Biochemist: How does a binder grip a site where greasy side chains lie among charges and exposed backbone, all of which must shed water to be covered? The target is a CHY-type domain-containing protein from Bacillales: MKIYGFPVDEQGRCKHYYGQNDIVSIKFKCCRKYYPCYKCHKEAAKHHTELWRKEEFHKKAILCGECKHEISIESYLRNGKCHHCTAFFNPHCSKHYHLYFDSTE

The starting binder is a nanobody, numbered sequentially rather than by an antibody scheme: EVQLLESGGGEVQPGGSLRLSCAASGFTLSTYTTSWYRQAPGKQREWVSVILPDGTTLYAESVKGRFTISRDNAKNTLYLQMSSLRAEDTAVYYCTSLSLVGEELVIENTYWGQGTLVTVKP

Predicted complex (target, then binder):
């Protein structure tokens, strides 16, 4: 499993967000690569960001840094933890969902 | 061939200090992102600190101001200076390394040491 950008550990903490619960990596629609956060993608990828549309939320584009299972966007947006290993995700990440996902129809 | 070997653990009283070492062989530490983790019995592994190749250091909130990560490039050794130790710091401490690949950091391999036990008496 590869995580791009500026990770500082194998669980997906990065130079921008490195709290104990900052263990989510996001597959970007534009390149289909996992990055720890939107800042990592903006700084490293050098291409335009494409958002996941609501009809695509069934797709597994979320990586849990604890158990390394991939999670659907739908499940991620609904829950504050991994349904495979019960690890808690950072609840403040919801402030940035619009940078990854387009919930409009 | 690639090895990380921790040492310096032991028993200490609350408020005491210890210095952990992690000797690396088979690769050059200064070109890697290197970290300390810890795991208390029955708990999940907790990230503690990291030092990047450029010398930037980051700390978990629970240890900030009490622990200092450093690297001695000549000895190829990572250190964790711990002070003001508390009972909650009791754990097995691991060092880890993560290689840089190309211009973008790609997690290809993560290397782990065997761990060194730190016990802070109640």
């Amino acid at each position: 499993m590869k995580i791009y950008g500026f990770p500082v550990d194998e669980q997906g903490r990065c130079k921008h967000y490195y709290g104990q619960n900052d263990i989510v990596s996001i597959k970007f629609k534009c390149c289909r690569k996992y990055y720890p956060c939107y800042k990592c993608h903006k700084e490293a990828a050098k291409h335009h960001t494409e958002l996941w549309r609501k009809e695509e939320f069934h797709k597994k584009a979320i990586l849990c840094g604890e158990c390394k299972h991939e999670i659907s966007i739908e499940s991620y947006l609904r829950n504050g933890k991994c349904h495979h290993c019960t690890a808690f995700f950072n609840p403040h990440c919801s402030k940035h969902y619009h940078l990854y996902f387009d919930s409009t129809e | 061939e690639v090895q990380l070997l921790e040492s310096g653990g032991g028993e200490v009283q609350p408020g005491g200090s210890l210095r952990l070492s992690c000797a690396a062989s088979g690769f050059t530490l200064s070109t890697y992102t290197t970290s300390w983790y810890r795991q208390a019995p029955g708990k999940q592994r907790e990230w503690v600190s990291v030092i990047l190749p450029d010398g930037t250091t980051l700390y978990a909130e629970s240890v900030k101001g009490r622990f200092t990560i450093s690297r001695d490039n000549a000895k190829n050794t990572l250190y964790l200076q711990m002070s003001s130790l508390r009972a909650e710091d009791t754990a097995v401490y691991y060092c880890t390394s993560l290689s840089l690949v190309g211009e973008e950091l790609v997690i290809e391999n993560t290397y782990w040491g065997q761990g060194t036990l730190v016990t802070v008496k109640p």

Structural biologist: The structures and binding effects here are all inferred by computation, not observed. At the start, binder T33, V50 and L52 gather around target V8, binder W47 and L58 meet target Y18, and binder Y37 hydrogen-bonds to target D9. The long CDR3 loop runs along the target's N-terminal stretch, from K2 to E10. Each trial is compared with the parent, meaning the best design so far.

Biochemist: Is the L58E variant a stronger or weaker binder than the parent?

Structural biologist: Far weaker, by prediction. L58, in CDR2, rests against the ring of target Y18, and with glutamate there the binder has no reliable placement. A carboxylate probably makes a poor partner for that aromatic surface.

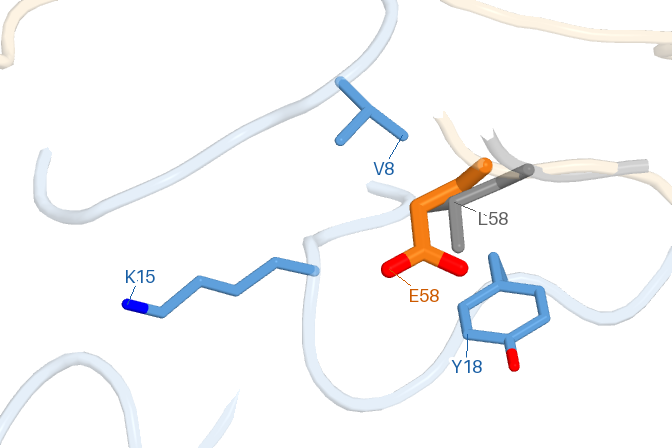
L58E beside target V8, K15 and Y18, with the old side chain in gray, the new one in orange and target residues in blue. Throughout, dashed lines are the polar contacts of just the one model drawn; the description keeps to bonds found in a majority of the models.

Biochemist: After L58Q, does the binder hold the target more or less avidly?

Structural biologist: Much less avidly, the predictions suggest. Again no trustworthy complex emerges. Glutamine is neutral, so charge alone cannot explain both results; the likelier cause is losing leucine's nonpolar contact with target Y18.

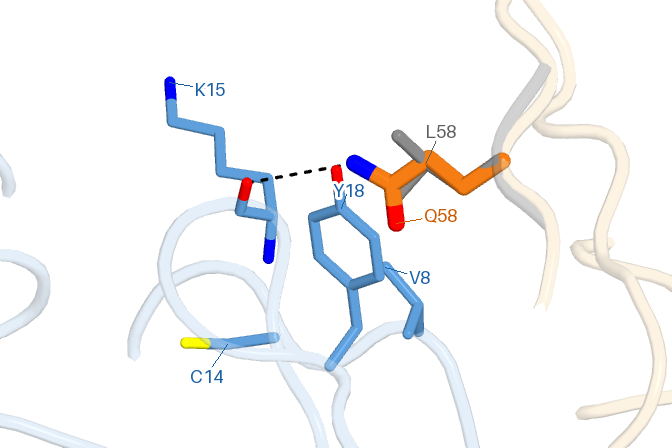
L58Q with target V8, C14, K15 and Y18.

Biochemist: Suppose I claim that L98K makes a better binder than the parent. Do you agree?

Structural biologist: I disagree; it is predicted to bind far worse. L98, in CDR3, lies against target D9. Lysine might seem a natural partner for aspartate, but the variant's pose is too uncertain to show any salt bridge. Perhaps burying a charge here costs too much.

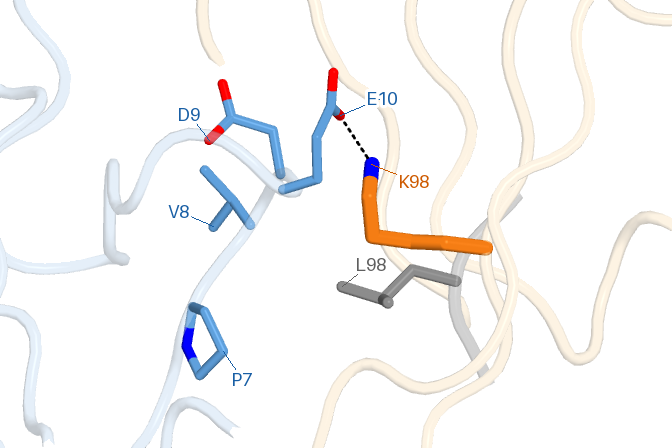
L98K with target P7, V8, D9 and E10.

Biochemist: True or false: I107V would cost the binder some of its binding.

Structural biologist: False; predicted binding is retained. In CDR3, I107 touches target I3 and E10. Valine keeps the I3 contact, meets target K68 and forms a backbone hydrogen bond with target M1. The smaller branched side chain seems adequate, but a tie leaves the parent unchanged.

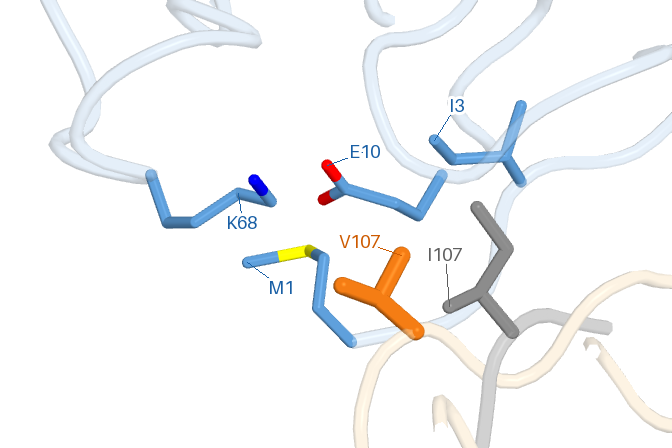
I107V with target M1, I3, E10 and K68, the old binder laid onto the new pose.

Biochemist: Does L105Q give a stronger or weaker binder?

Structural biologist: Neither; it is modelled about on par with the parent. This CDR3 residue trades target P7 for G5, and binder I107 loses target I3. There may be compensation, since binder L100 picks up P7, E104 forms a salt bridge with target K33, and T110 hydrogen-bonds to target E10. Leucine stays.

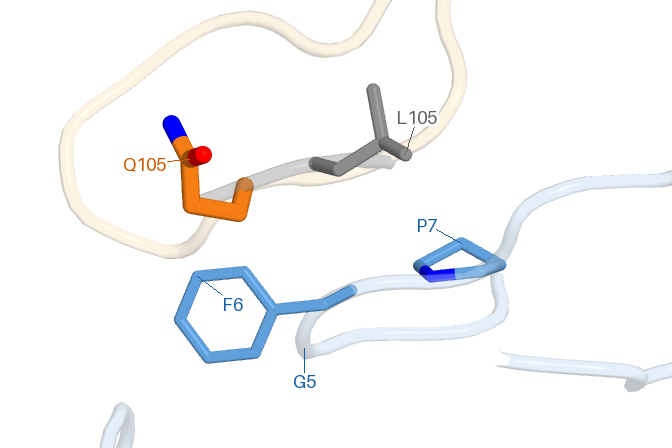
L105Q with target G5, F6 and P7.

Biochemist: With T110Y, is binding more or less avid?

Structural biologist: Apparently neither; computed binding looks unchanged. Threonine and tyrosine both lean on target E10 from late in CDR3, so the ring seems to add little. The parent keeps threonine.

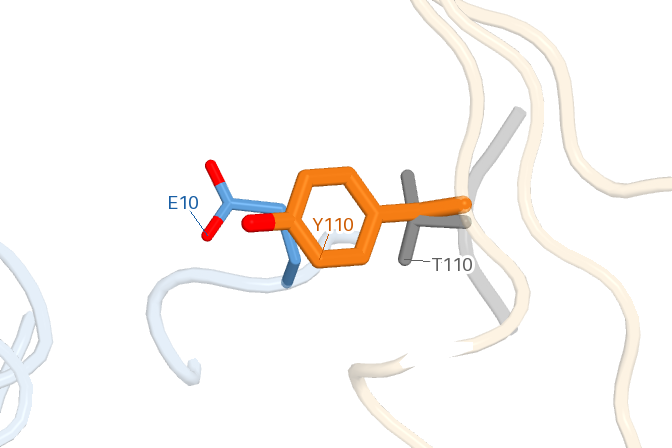
T110Y with target E10.

Biochemist: Agree or disagree: L52I improves on the parent.

Structural biologist: Disagree; the prediction is about equal. L52, in CDR2, sits against target V8, whereas isoleucine only grazes it. That particular contact probably contributes little, and the mutation is not kept.

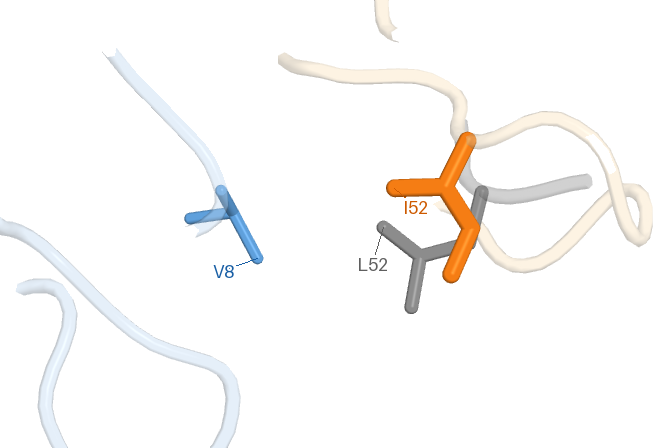
L52I with target V8.

Biochemist: Is it true that E108G would cost some binding?

Structural biologist: No, it is predicted to gain binding. E108, in CDR3, only brushes target K2. Glycine hydrogen-bonds through its backbone to target E10, as the backbones of binder N109 and T110 now do, and binder L105 reaches E10 too. Glycine's flexibility may let the loop cradle that carboxylate, and removing a like charge may help. This becomes the parent.

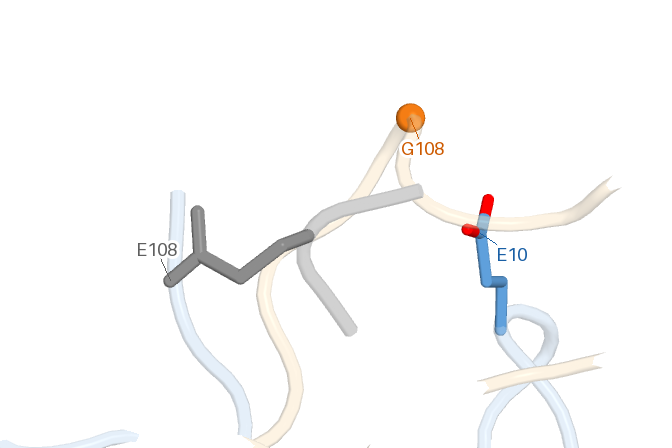
E108G with target E10, the old binder laid onto the new pose.

Biochemist: Is E103I stronger or weaker than that parent?

Structural biologist: Stronger, as modelled. E103, in CDR3, hardly engages target I3, Y4 and G5. Isoleucine settles against target Y4, G5, F6 and A44 and pairs its backbone with G5, suggesting that this patch suits a nonpolar group. Binder L98 also gains target V8 as L52 leaves it, and binder L100 meets target P7. E103I is carried forward.

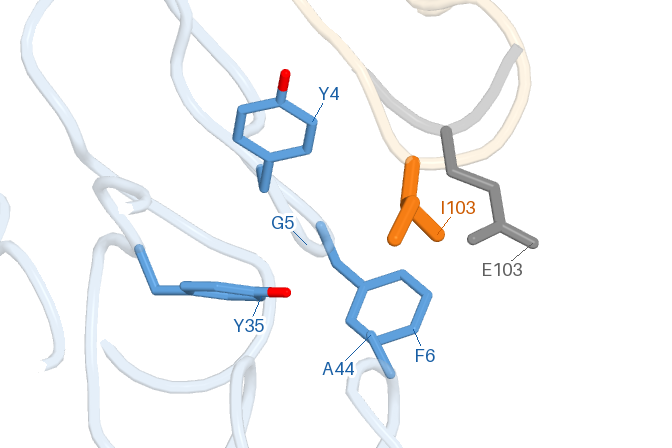
E103I with target Y4, G5, F6, Y35 and A44.

Biochemist: After L98D, does it bind more or less avidly?

Structural biologist: Less avidly, it seems from the prediction. Leucine covers target V8 and D9, while aspartate puts a negative charge near target E10, which probably repels it. Despite new contacts elsewhere, binder I103 loses target Y4 and A44, and binder T110 no longer rests against E10.

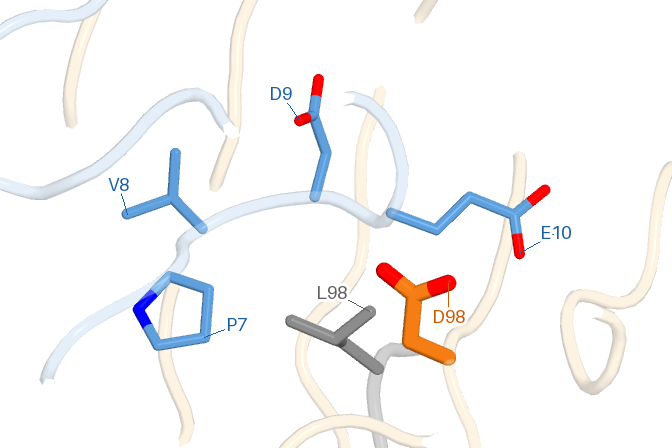
L98D with target P7, V8, D9 and E10.

Biochemist: My claim is that I103M binds better than the parent. Agreed?

Structural biologist: No; its computed binding is about equal. Methionine keeps the backbone bond to target G5 and the contacts with F6 and A44, though not Y4, and binder L98 slips off target V8. Either nonpolar side chain appears to serve, and isoleucine stays.

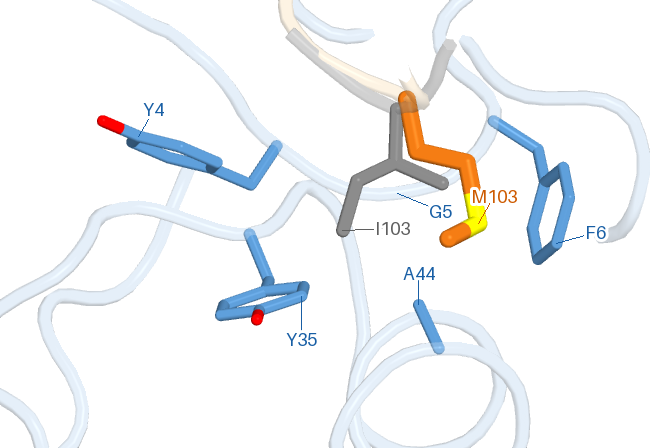
I103M with target Y4, G5, F6, Y35 and A44.

Biochemist: True or false: L58E, made on the present parent, would cost binding.

Structural biologist: True, predicted binding falls, though less steeply than in the starting design. Leucine touches target K15 and Y18, while glutamate finds no lasting partner. In the binder's framework, Y37 loses its hydrogen bond to target D9, and W47 lets go of target R13 and Q20. L58 may therefore steady this whole side of the interface.

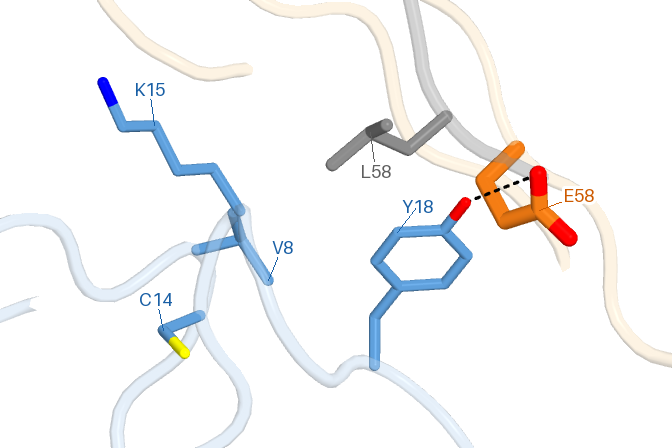
L58E with target V8, C14, K15 and Y18.

Biochemist: Is the L98F variant stronger or weaker?

Structural biologist: It is predicted to be stronger, and becomes the parent. Phenylalanine meets target V8 and D9 just as leucine does, and binder I103 loses target F6, so the contacts alone don't explain the gain. The ring may fill the space better while remaining uncharged, unlike lysine or aspartate.

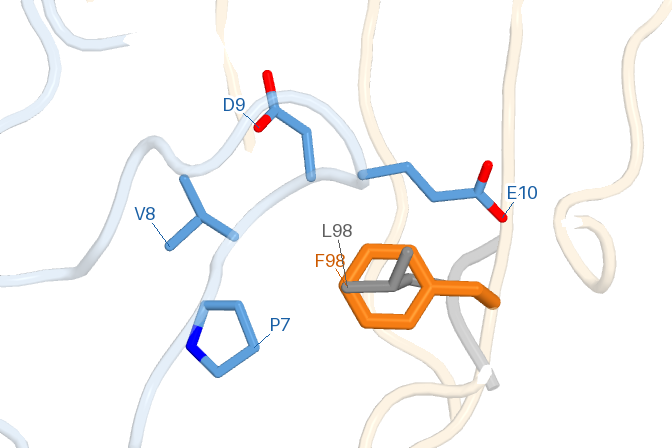
L98F with target P7, V8, D9 and E10.

Biochemist: Does I107Y make binding more or less avid?

Structural biologist: Far less avid, according to the prediction. In this parent, I107 nestles among target M1, I3 and K68, with a backbone bond to M1. Tyrosine gives up all of that and touches target E10 instead. Binder I103 also loses target Y4 and G5, and binder E104 no longer lies against target K2. Since valine is tolerated, the ring is probably too bulky.

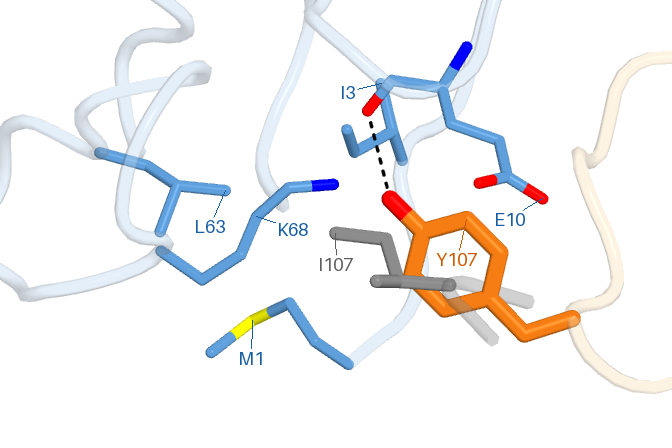
I107Y with target M1, I3, E10, L63 and K68.

Biochemist: Agree or disagree: L105M is a better binder than the parent.

Structural biologist: Disagree; it is expected to be about equal. Methionine preserves leucine's backbone bond to target I3 and its contacts with P7 and E10. It also lies against target I3 and D9, with no evident benefit, so leucine remains.

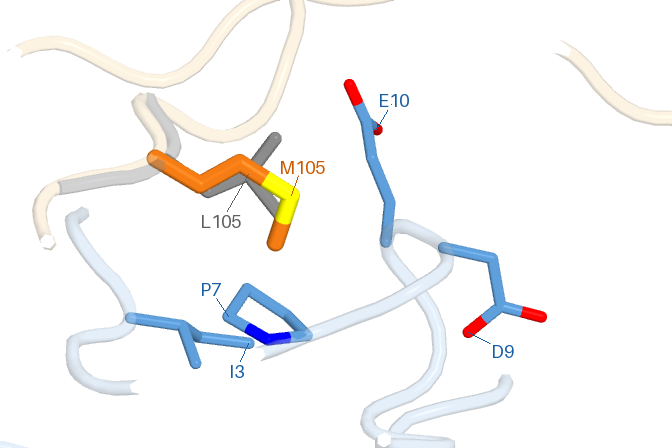
L105M with target I3, P7, D9 and E10.

Biochemist: True or false: V106L would give up some binding.

Structural biologist: True, and the predicted loss is large. V106, in CDR3, rests on target K2, whereas leucine only skims target M1. Binder I103 and E104 both lose target Y4, although binder L52 regains target V8. Valine branches next to the backbone and favors an extended chain, which may keep this segment aligned with the target's strand.

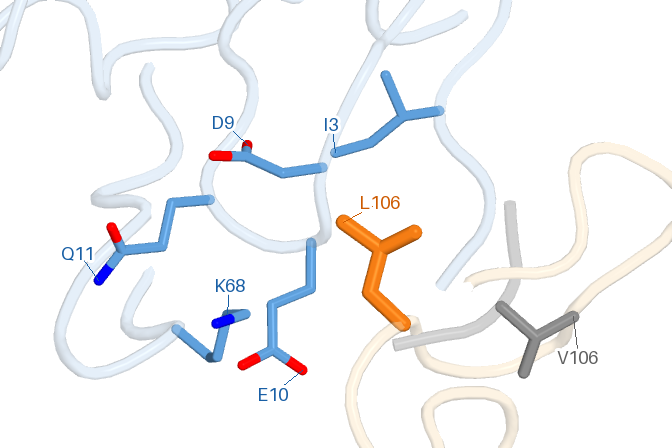
V106L with target I3, D9, E10, Q11 and K68, the old binder laid onto the new pose.

Biochemist: And L105V, stronger or weaker?

Structural biologist: Far weaker, as computed. Valine keeps the backbone bond to target I3 and the contact with P7 but no longer reaches E10, and binder I103 comes away from target Y4 and G5. Methionine is tolerated here, as is glutamine on an earlier parent, so valine's shortness or early branching is the likely problem.

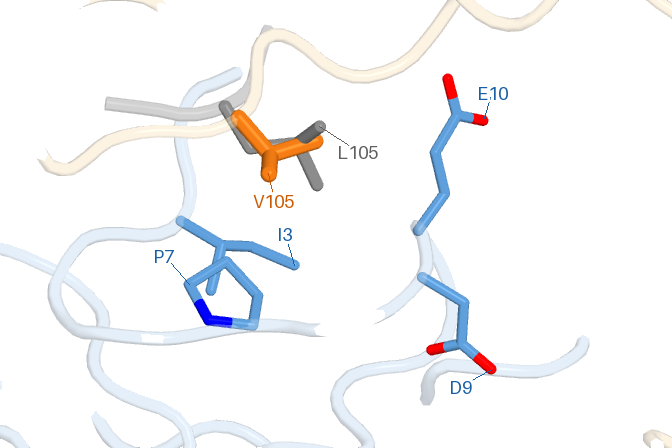
L105V with target I3, P7, D9 and E10.

Biochemist: After S99R, does the binder bind more or less avidly?

Structural biologist: More avidly, the prediction suggests, and the mutation is kept. Neither serine nor arginine at this CDR3 position has a persistent partner on the target, so the contacts leave the gain unexplained.

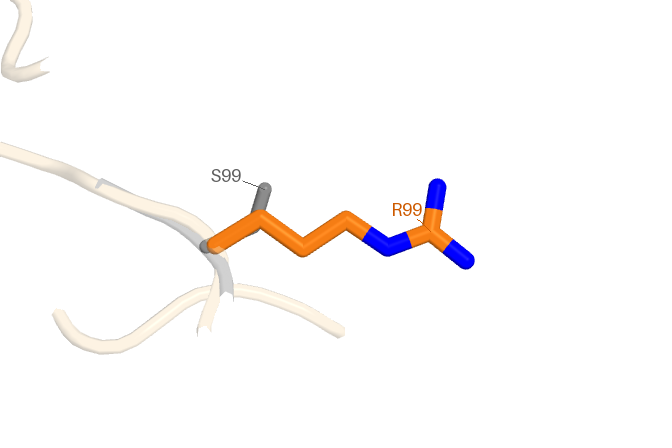
S99R, with no target residue close enough to be drawn.

Biochemist: Which design ranks highest overall?

Structural biologist: The one carrying L98F, S99R, E103I and E108G. It is predicted to bind far better than the start, with a confidently modelled interface. Its sequence is: EVQLLESGGGEVQPGGSLRLSCAASGFTLSTYTTSWYRQAPGKQREWVSVILPDGTTLYAESVKGRFTISRDNAKNTLYLQMSSLRAEDTAVYYCTSFRLVGIELVIGNTYWGQGTLVTVKP

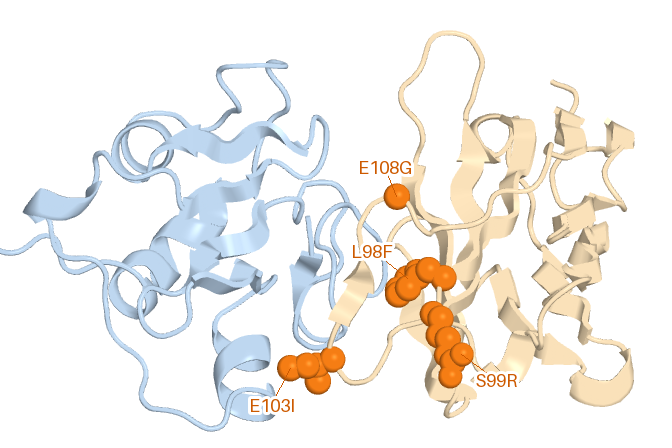
The whole final complex, with the target in pale blue, the binder in pale orange and the side chains that differ from the start as orange spheres.

Biochemist: So what does this target want from a binder?

Structural biologist: The predictions favor a CDR3 that pairs with the target's N-terminal backbone, binder positions 103, 105 and 107 bonding to target G5, I3 and M1 respectively. They favor isoleucine or methionine at 103, a side chain with leucine's or methionine's reach at 105, valine at 106 and a compact branched residue at 107. Glycine at 108 appears to let the binder's backbone gather around target E10.

Elsewhere on the binder, they favor phenylalanine at 98 over target V8 and D9, and leucine at 58 against target Y18. Framework Y37 and W47 add hydrogen bonds, though neither is varied. Arginine is preferred at 99 for no clear reason, while 52 and 110 tolerate the swaps tried.

They disfavor a charge at 98, glutamate or glutamine at 58, and poorly fitting shapes along the paired segment: valine at 105, leucine at 106 or tyrosine at 107. Along that segment, shape appears to matter as much as greasiness.